Substitutions in a minibinder against a YqgF/RNase H-like domain

The target is a YqgF/RNase H-like domain-containing protein from Acereae.

Target sequence, possibly a single domain: MEVPENDIILQASTYPYTSLNPISLIFYKNSQPSSDLFEATPSSSLPPPIRDVTFSQMKYLTPVDFYTKIFKDVLMIKDSKHGRLLGLDVYENYVSLAVSDPNNLIAVPLRNLDIQEDNITSRVADIILSLIPEYNLVGIVVGTDYFQYNSTPLDVPTRIFIDNLYKTGKVEGLNHTFWDRGLTSMNAEFVLHQHVQYILENLNQPQDMSRTVIEKCHAVSSLQGYLDGTDIMLEDNWD

Starting minibinder sequence: MDFFDIFDKSMEAMAVYVVETFKEHGITLEDLEKVYEEAKRKGEDPELLRSLEIMIKIMKIMDEAEKQ

Predicted structure:
């Protein structure tokens, strides 16, 4: 409960000191590659099983580049149904999917998959492949926990999942970017979490359901945060 | 778009999923309405009351759709 009373949590998006070790975030501030933080072997040997890492990196765009090179033009087309964004979040128990509405203002939940399902990467790839024509997807916003792994995109489980996803060849036509799940959407998520806890307590329901529900909302939160950011960018005329 | 518009949009998007999960676990519209009325009587935070109103609205819509 320590967070929601201040509505201003946006400044403290999961305030790093509550995540126990923010020093790695500061260490990377000079945009140095993440090699120092990944504990990679000093030899020229490749990190274990990431032979296609460079392939997914070629499809990565920073949040600003993703906007300027992919999404801005989509937002400026007025006369037809334009592309939409997929939200993807890999967290402790679920792979979460969301999609932007036709006007790219609101993130809408699609589905969640148990991360322990057999062939989870292949299943998610198949789902995304079918969603591309259904929603006219133009890109993927991948939620990450920047404040735990920041400046070197050190969310290793998420990065490995994305690399494996691109290895399937089924999402090759889409660029992706990362978004910190703790921004604007995190504030609404924290408020919702507190309210769900209140409801469950008053109904004598187990409180662990509140955590499960919130984990399933992560893709919505991450995608909504990105959409809110691009909406502000459009209004501020910085294009 | 200002902060309240963004907050409301985010809350509504996530609330649909919350209500679906509540229904899957047997939480009913009557349950939510009782919590709402008790929260009103206690003078609880207005933002809590608004979240409950949104969830109740969504659950009514989902319950009506299931009858079809």
């Amino acid at each position: 409960m320590e967070v929601p009373e201040n509505d201003i949590i946006l400044q403290a998006s999961t305030y790093p000191y509550t995540s126990l070790n923010p020093i790695s975030l500061i260490f990377y501030k000079n945009s140095q590659p993440s090699s120092d933080l990944f504990e990679a072997t000093p030899s020229s040997s490749l990190p274990p099983p990431i032979r296609d890492v460079t392939f997914s990196q070629m499809k990565y765009l920073t949040p600003v580049d993703f906007y300027t090179k992919i999404f801005k033009d989509v937002l400026m087309i007025k006369d037809s149904k334009h592309g939409r964004l997929l939200g993807l979040d890999v967290y402790e128990n679920y792979v979460s999917l969301a999609v932007s509405d036709p006007n790219n203002l609101i993130a809408v939940p699609l589905r969640n998959l148990d991360i322990q399902e057999d062939n989870i990467t292949s299943r998610v790839a198949d789902i995304i492949l079918s969603l591309i024509p259904e929603y006219n997807l133009v890109g993927i916003v991948v939620g990450t926990d920047y404040f735990q792994y920041n400046s070197t995109p050190l969310d290793v489980p998420t990065r490995i999942f994305i690399d494996n996803l691109y290895k399937t060849g089924k999402v090759e036509g889409l660029n992706h970017t990362f978004w910190d799940r703790g921004l604007t959407s995190m504030n609404a998520e924290f408020v919702l979490h507190q309210h769900v806890q209140y409801i469950l307590e008053n109904l004598n329901q187990p409180q662990d359901m509140s955590r499960t529900v919130i984990e399933k909302c992560h893709a919505v939160s991450s995608l909504q945060g990105y959409l809110d950011g691009t909406d502000i960018m459009l209004e501020d005329n910085w294009d | 778009m200002d902060f309240f518009d963004i907050f409301d949009k985010s809350m509504e998007a996530m609330a649909v999923y919350v209500v679906e999960t509540f229904k899957e676990h047997g939480i009913t519209l009557e349950d939510l309405e009782k919590v709402y009325e008790e929260a009103k009587r206690k003078g609880e935070d207005p933002e809590l009351l608004r979240s409950l109103e949104i969830m109740i609205k969504i659950m009514k819509i989902m319950d009506e759709a299931e009858k079809q």

All structures and binding outcomes described here come from computation, and none has been measured.

The first design carries M14R, and with it in place the binder is predicted to bind worse than the starting sequence. In the binder's first helix, M14 lies against target A188, E189, C217 and V220. Arginine trades these for target L192 and Q224, suggesting that its charge is poorly accommodated in the largely nonpolar methionine site. The starting sequence remains the working design.

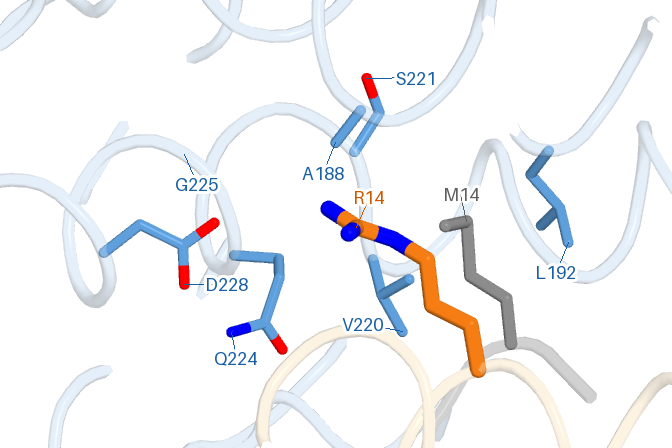
M14R near target A188, L192, V220 and Q224, with the old side chain gray, the new one orange and target residues blue. The close-ups each come from a single predicted structure, whose polar contacts are dashed; the text counts only contacts that most of the models share.

Next to the working design, a variant combining T21M, D31W, L48H and M55I is predicted to bind far worse. The original residues span all three binder helices, with T21 meeting target V213, D31 target L203, L48 target H195 and Y198, and M55 target I199. The variant cannot be placed reliably on the target, so no substitution can be singled out, and all are dropped.

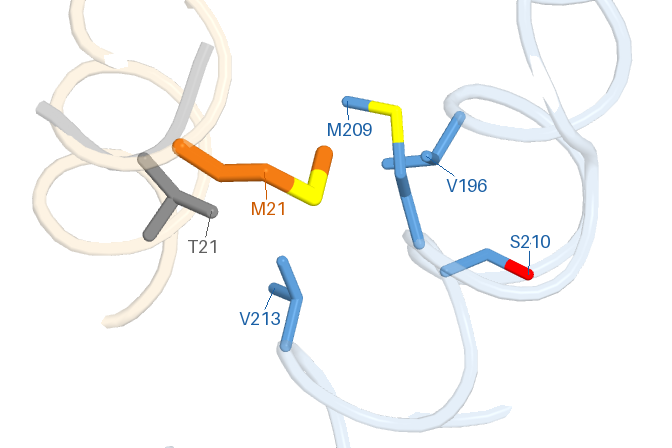
T21M with target V196, M209, S210 and V213.

The F3W variant is expected to bind about as well as the working design. Binder F3, early in the first helix, has no consistent partner, whereas the larger tryptophan reaches target S185 and M186. Binder M11 meanwhile loses target V191, which may offset the gain. F3 stays.

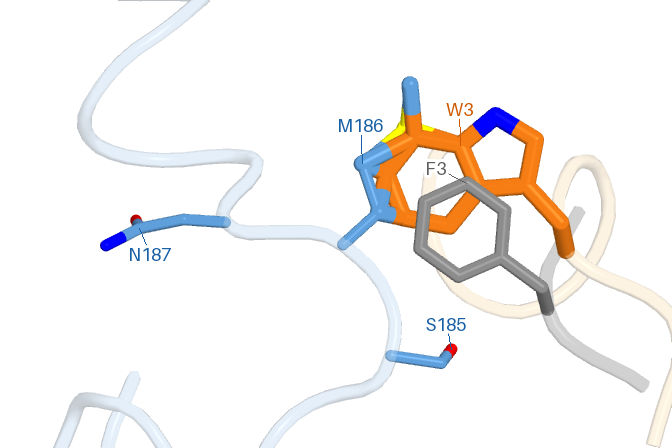
F3W beside target S185, M186 and N187, with the old binder overlaid on the new pose.

Together, S10I and S51G render the binder more potent in predicted binding. In the first helix, S10 only grazes target A188 and Q224, while isoleucine packs against both and against target S185 and S221. In the third helix, glycine gives up the serine's hydrogen bond to target H195. The binder shifts, and its N-terminal end gains target P22, I23 and D228. Better filling at position 10 is a plausible cause, although neither substitution is tested alone. Both enter the working design.

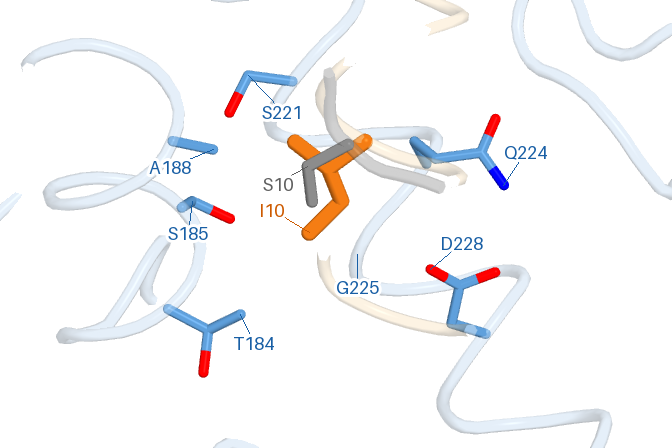
S10I among target S185, A188, S221 and Q224, with the old binder overlaid on the new pose.

Within this binder, the paired change F3V and M14L decreases predicted affinity. The smaller valine loses the contacts that F3 now makes with target N21, P22 and I23. Leucine keeps target E189, L192 and C217 and adds V220, but leaves A188 and S221. Either loss of packing could be responsible, and the pair is discarded.

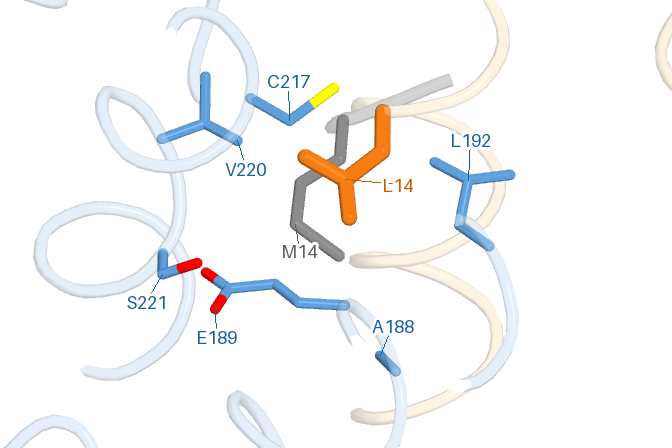
M14L with target A188, E189, L192, C217, V220 and S221.

Versus the working design, the A15F variant is predicted to be a much weaker binder. A15, in the binder's first helix, only brushes target L192. Phenylalanine packs against target L192 and H195, but binder M1 and I6 lose target D228, and binder F7 loses target V191. The ring may act as a wedge, gaining local contact while unsettling the start of the helix. Alanine is retained.

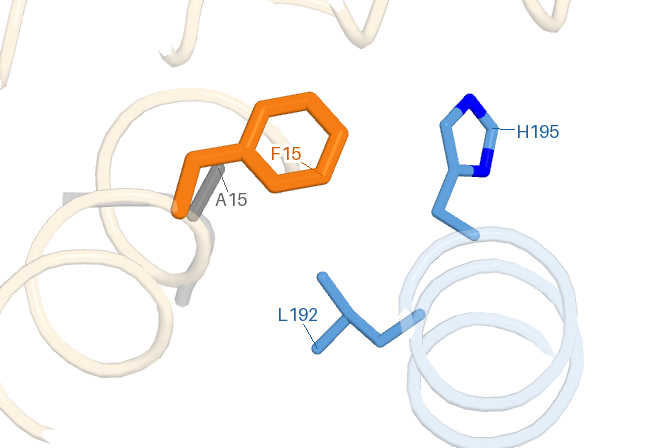
A15F beside target L192 and H195.

With A15V and L52I in place, the binder is expected to bind worse. Valine makes little more contact with target L192 than alanine does, while isoleucine in the third helix keeps target I199 and adds Y198. Farther away, binder F3 and I6 lose target P22 and I23, respectively. The β-branched side chains may fit these helices less comfortably, and neither is kept.

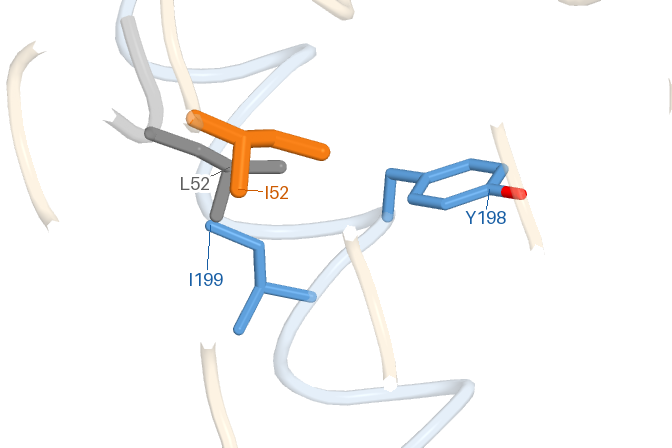
L52I beside target Y198 and I199.

Next to the working design, the variant with F3E and M14R binds about equally well in the prediction. Glutamate abandons the target loop from N21 to I23. In a shifted pose, arginine retains target L192, hydrogen-bonds to target S185 and forms a salt bridge with target D228, while binder K9 pairs with target E235. These polar interactions may compensate for lost packing, so the cost of M14R appears to depend on context. The working design is unchanged.

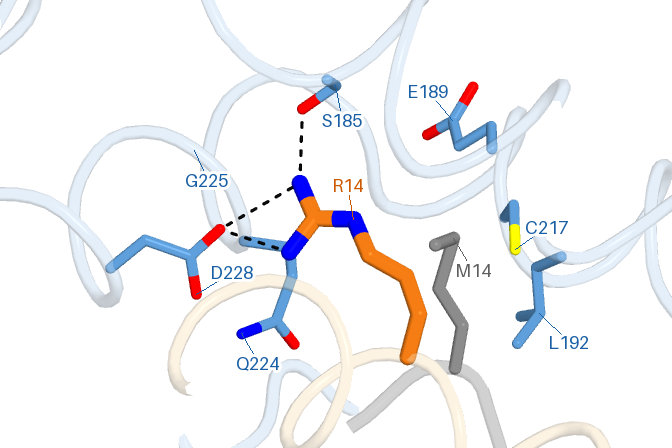
M14R with target S185, L192 and D228.

The variant carrying A15Y and L52P is predicted to bind worse. Tyrosine rests on target L192 and hydrogen-bonds to target H195, but binder L48 loses its contact with that histidine. Proline still touches target I199, although it lacks a backbone amide hydrogen and may distort the third helix. Crowding and distortion cannot be separated here, and both substitutions are set aside.

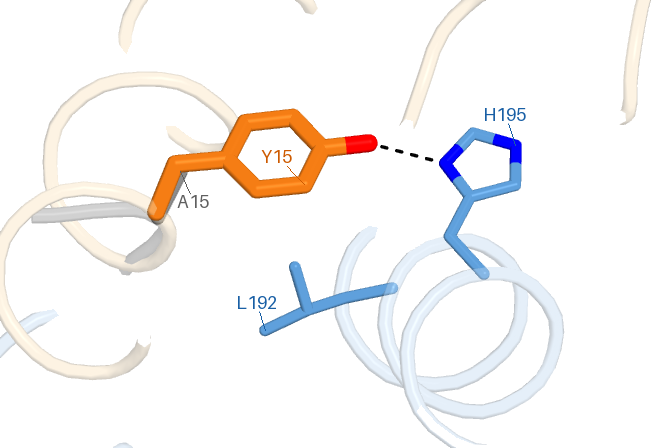
A15Y beside target L192 and H195.

D8S with M14L renders the binder far less potent in modelled binding. Neither aspartate nor serine at position 8 of the first helix engages the target consistently, and leucine keeps all the methionine's partners while adding target V220. Elsewhere, binder M1, F7 and K9 lose target D228, V191 and Q224, respectively. The contacts at the substituted sites do not explain so large a decline. The pair is rejected.

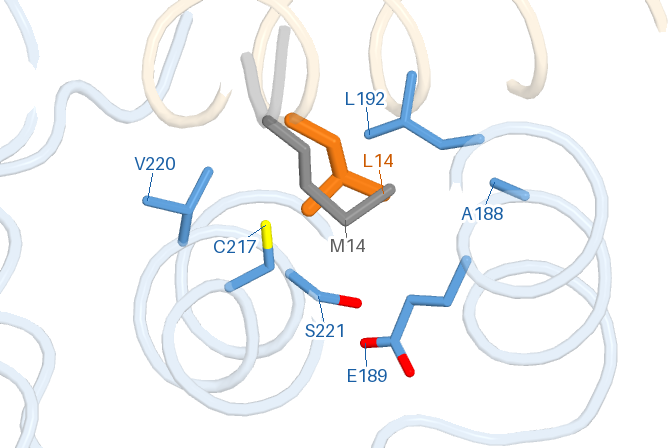
M14L among target A188, E189, L192, C217, V220 and S221.

Within the binder's first helix, A13V increases predicted affinity. Alanine touches only target Q224, whereas valine also reaches target I106, probably burying more nonpolar surface. As the pose adjusts, binder K9 forms a salt bridge with target D228 and binder I10 gains target T184 and G225, although contacts with target P22 and I23 are lost. A13V joins the working design.

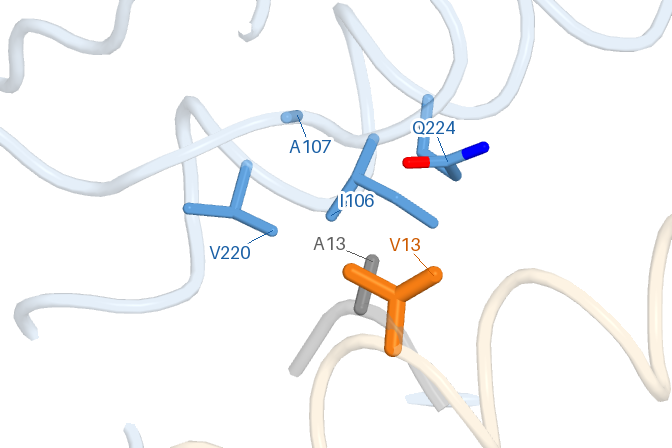
A13V with target I106, A107, V220 and Q224.

Versus this working design, the E44K variant is modelled as an equally good binder. E44, in the loop between the binder's second and third helices, both packs against and hydrogen-bonds to target Y198. Lysine preserves only the packing, in a shifted pose, suggesting that the bond and the negative charge contribute little. E44 stays.

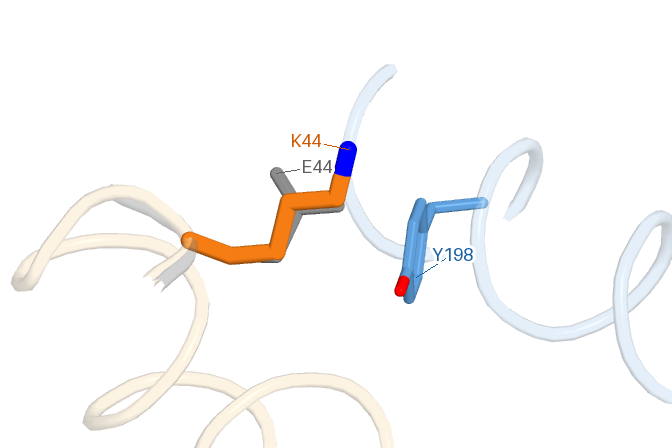
E44K beside target Y198, with the old binder overlaid on the new pose.

With I10L, I27V, D31S and L52F in place, the binder is predicted to bind worse. Leucine loses the isoleucine's contacts with target S221 and G225. Binder V27, in a loop, still meets target L203, but binder S31 scarcely reaches it. Phenylalanine spans target Y198 and I199, while binder V35 loses both as the pose moves. Poorer fit at position 10 or displacement by the new ring could contribute. None is carried forward.

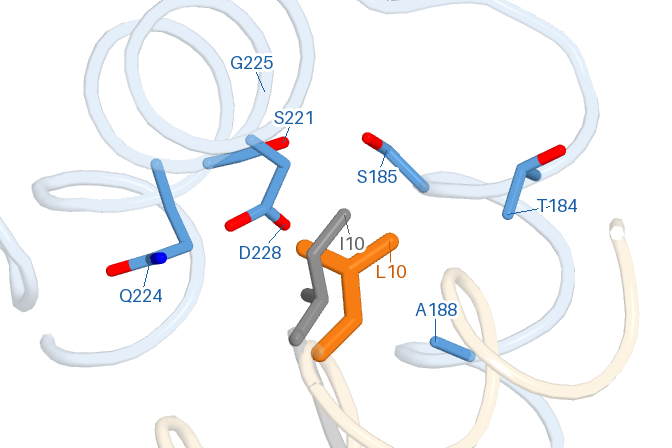
I10L among target T184, A188, S221, Q224 and G225.

Next to the working design, the variant with E47Q and M55E, both in the third helix, is computed to bind worse. Glutamine loses the packing of E47 against target V191, and glutamate only skims target I199, where methionine had rested. The pose shifts and the salt bridge from binder K9 to target D228 disappears. A carboxylate near target L192 and I199 is plausibly costly to desolvate. Both substitutions are dropped.

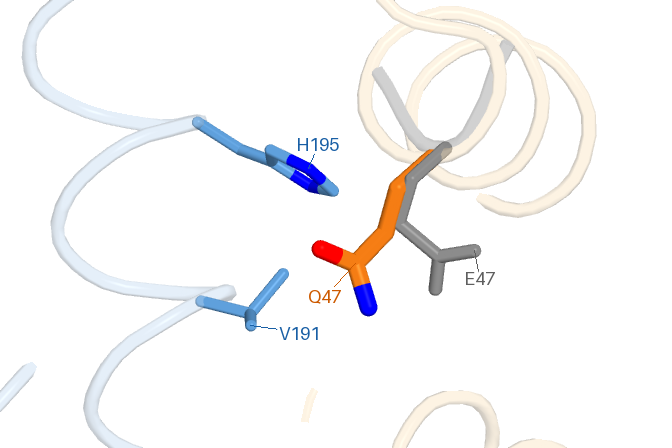
E47Q near target V191 and H195, with the old binder overlaid on the new pose.

The variant combining K9V, Y17K, T21I and L48Q is expected to bind far worse. Valine cannot form the salt bridge to target D228. Lysine at position 17 touches target C217 but forfeits the tyrosine's packing against target P109 and V220 and its hydrogen bond to the backbone of target A107. Binder I21 exchanges target M209 for K216, and binder Q48 adds a hydrogen bond to target H195, apparently too little compensation in the altered pose. The working design stands.

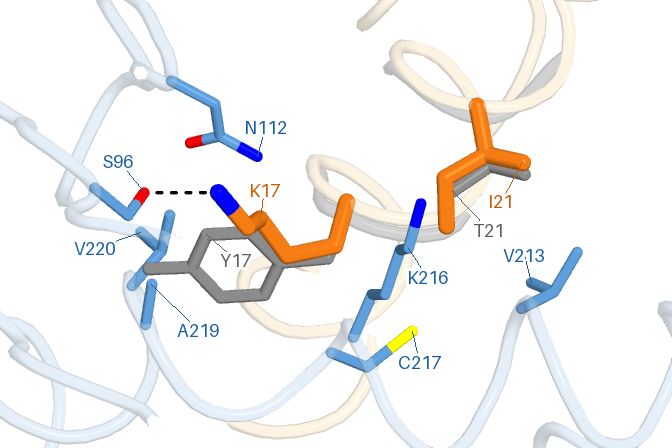
Y17K and T21I near target V213, K216, C217 and V220, with the old binder overlaid on the new pose.

F3L, K9R, K42E and L48F together render the binder more potent in predicted binding. Leucine keeps target T184 and adds I232. Arginine preserves the salt bridge to target D228 and also hydrogen-bonds to the backbone of target L105. In the second helix, E42 hydrogen-bonds to target Y198, which lysine hardly reached, while binder E44 lets go of it. Binder F48 retains target H195 and Y198 and adds a hydrogen bond from its backbone to H195. The gain cannot be assigned to any one substitution, and all enter the working design.

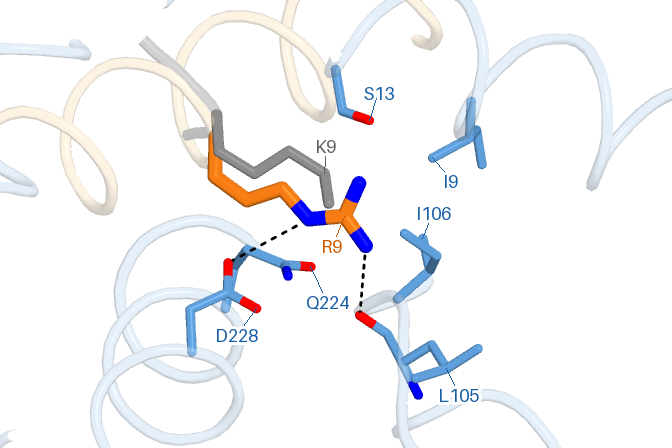
K9R near target L105, I106, Q224 and D228, with the old binder overlaid on the new pose.

Within the binder's second helix, D31E leaves predicted affinity essentially unaltered. Both acidic side chains lie against target L203, so the extra methylene seems to add little. The pose shifts, and a newly acquired salt bridge between binder E20 and target K216 is lost without evident cost. D31 is retained.

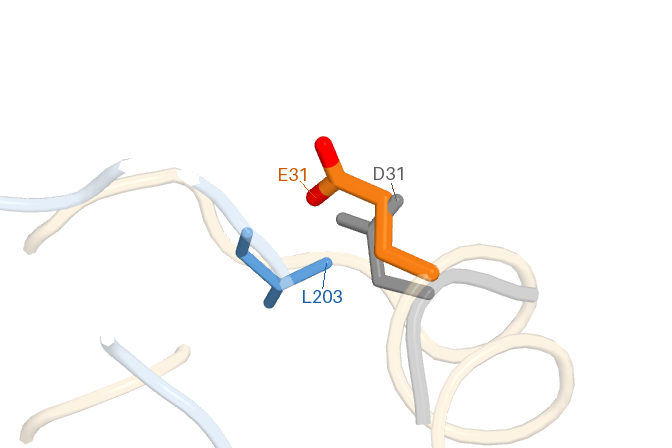
D31E beside target L203.

Versus the working design, the variant with E24M and K57F is predicted to be about as good a binder. In the first helix, E24 only grazes target K216, and methionine finds no stable partner. In the third, K57 has no consistent contact, and phenylalanine merely brushes target Q11. Both positions appear peripheral, and neither substitution is adopted.

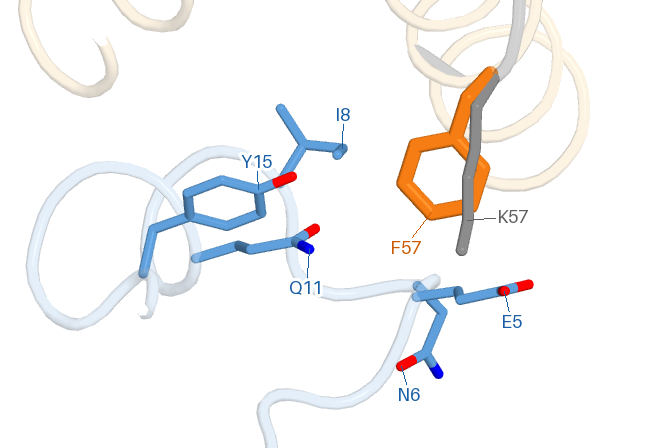
K57F near target E5, N6, I8, Q11 and Y15.

The best design overall carries F3L, K9R, S10I, A13V, K42E, L48F and S51G. It is predicted to bind far better than the starting minibinder, with a confidently modelled interface.

Final sequence: MDLFDIFDRIMEVMAVYVVETFKEHGITLEDLEKVYEEAKREGEDPEFLRGLEIMIKIMKIMDEAEKQ

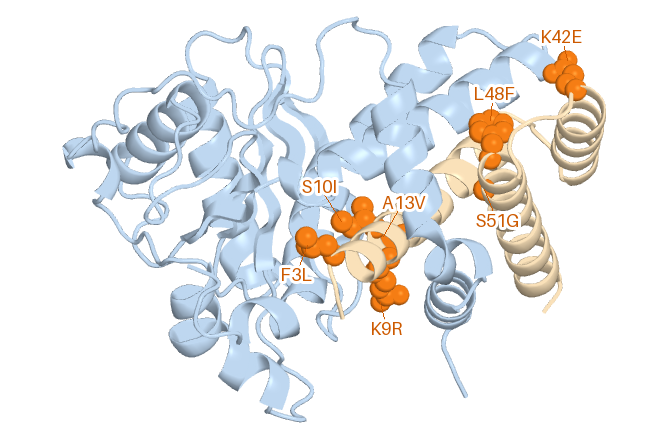
The final complex, with the target pale blue, the binder pale orange and side chains that differ from the start as orange spheres.

The predictions favor a binder whose first helix lays a closely fitted nonpolar face, including F7, I10, M11, M14, V18 and F22, against the target helices bearing A188, L192 and C217. Valine at binder position 13, reaching target I106, is the only improvement isolated by a single substitution, while isoleucine at 10 and leucine at 3 are supported in combination. Beside this face, the favored design has a basic residue at 9 to pair with target D228 and a tyrosine at 17 that combines packing with a hydrogen bond to the target backbone. Binder V35, F48, L52 and M55 supply further hydrophobic cover for the target patch formed by H195, Y198 and I199, with binder E42 adding a hydrogen bond.

The predictions disfavor enlarging binder A15, even when the larger side chain gains contacts, and no design replacing M14 improves on methionine. On evidence from combined substitutions, they also argue against proline at 52, an acidic residue at 55, and removing the charge at 9 together with the ring at 17. Changes tried at binder positions 24, 44 and 57 make little predicted difference. Added bulk appears useful where it fills available space and leaves the rest of the binder well seated.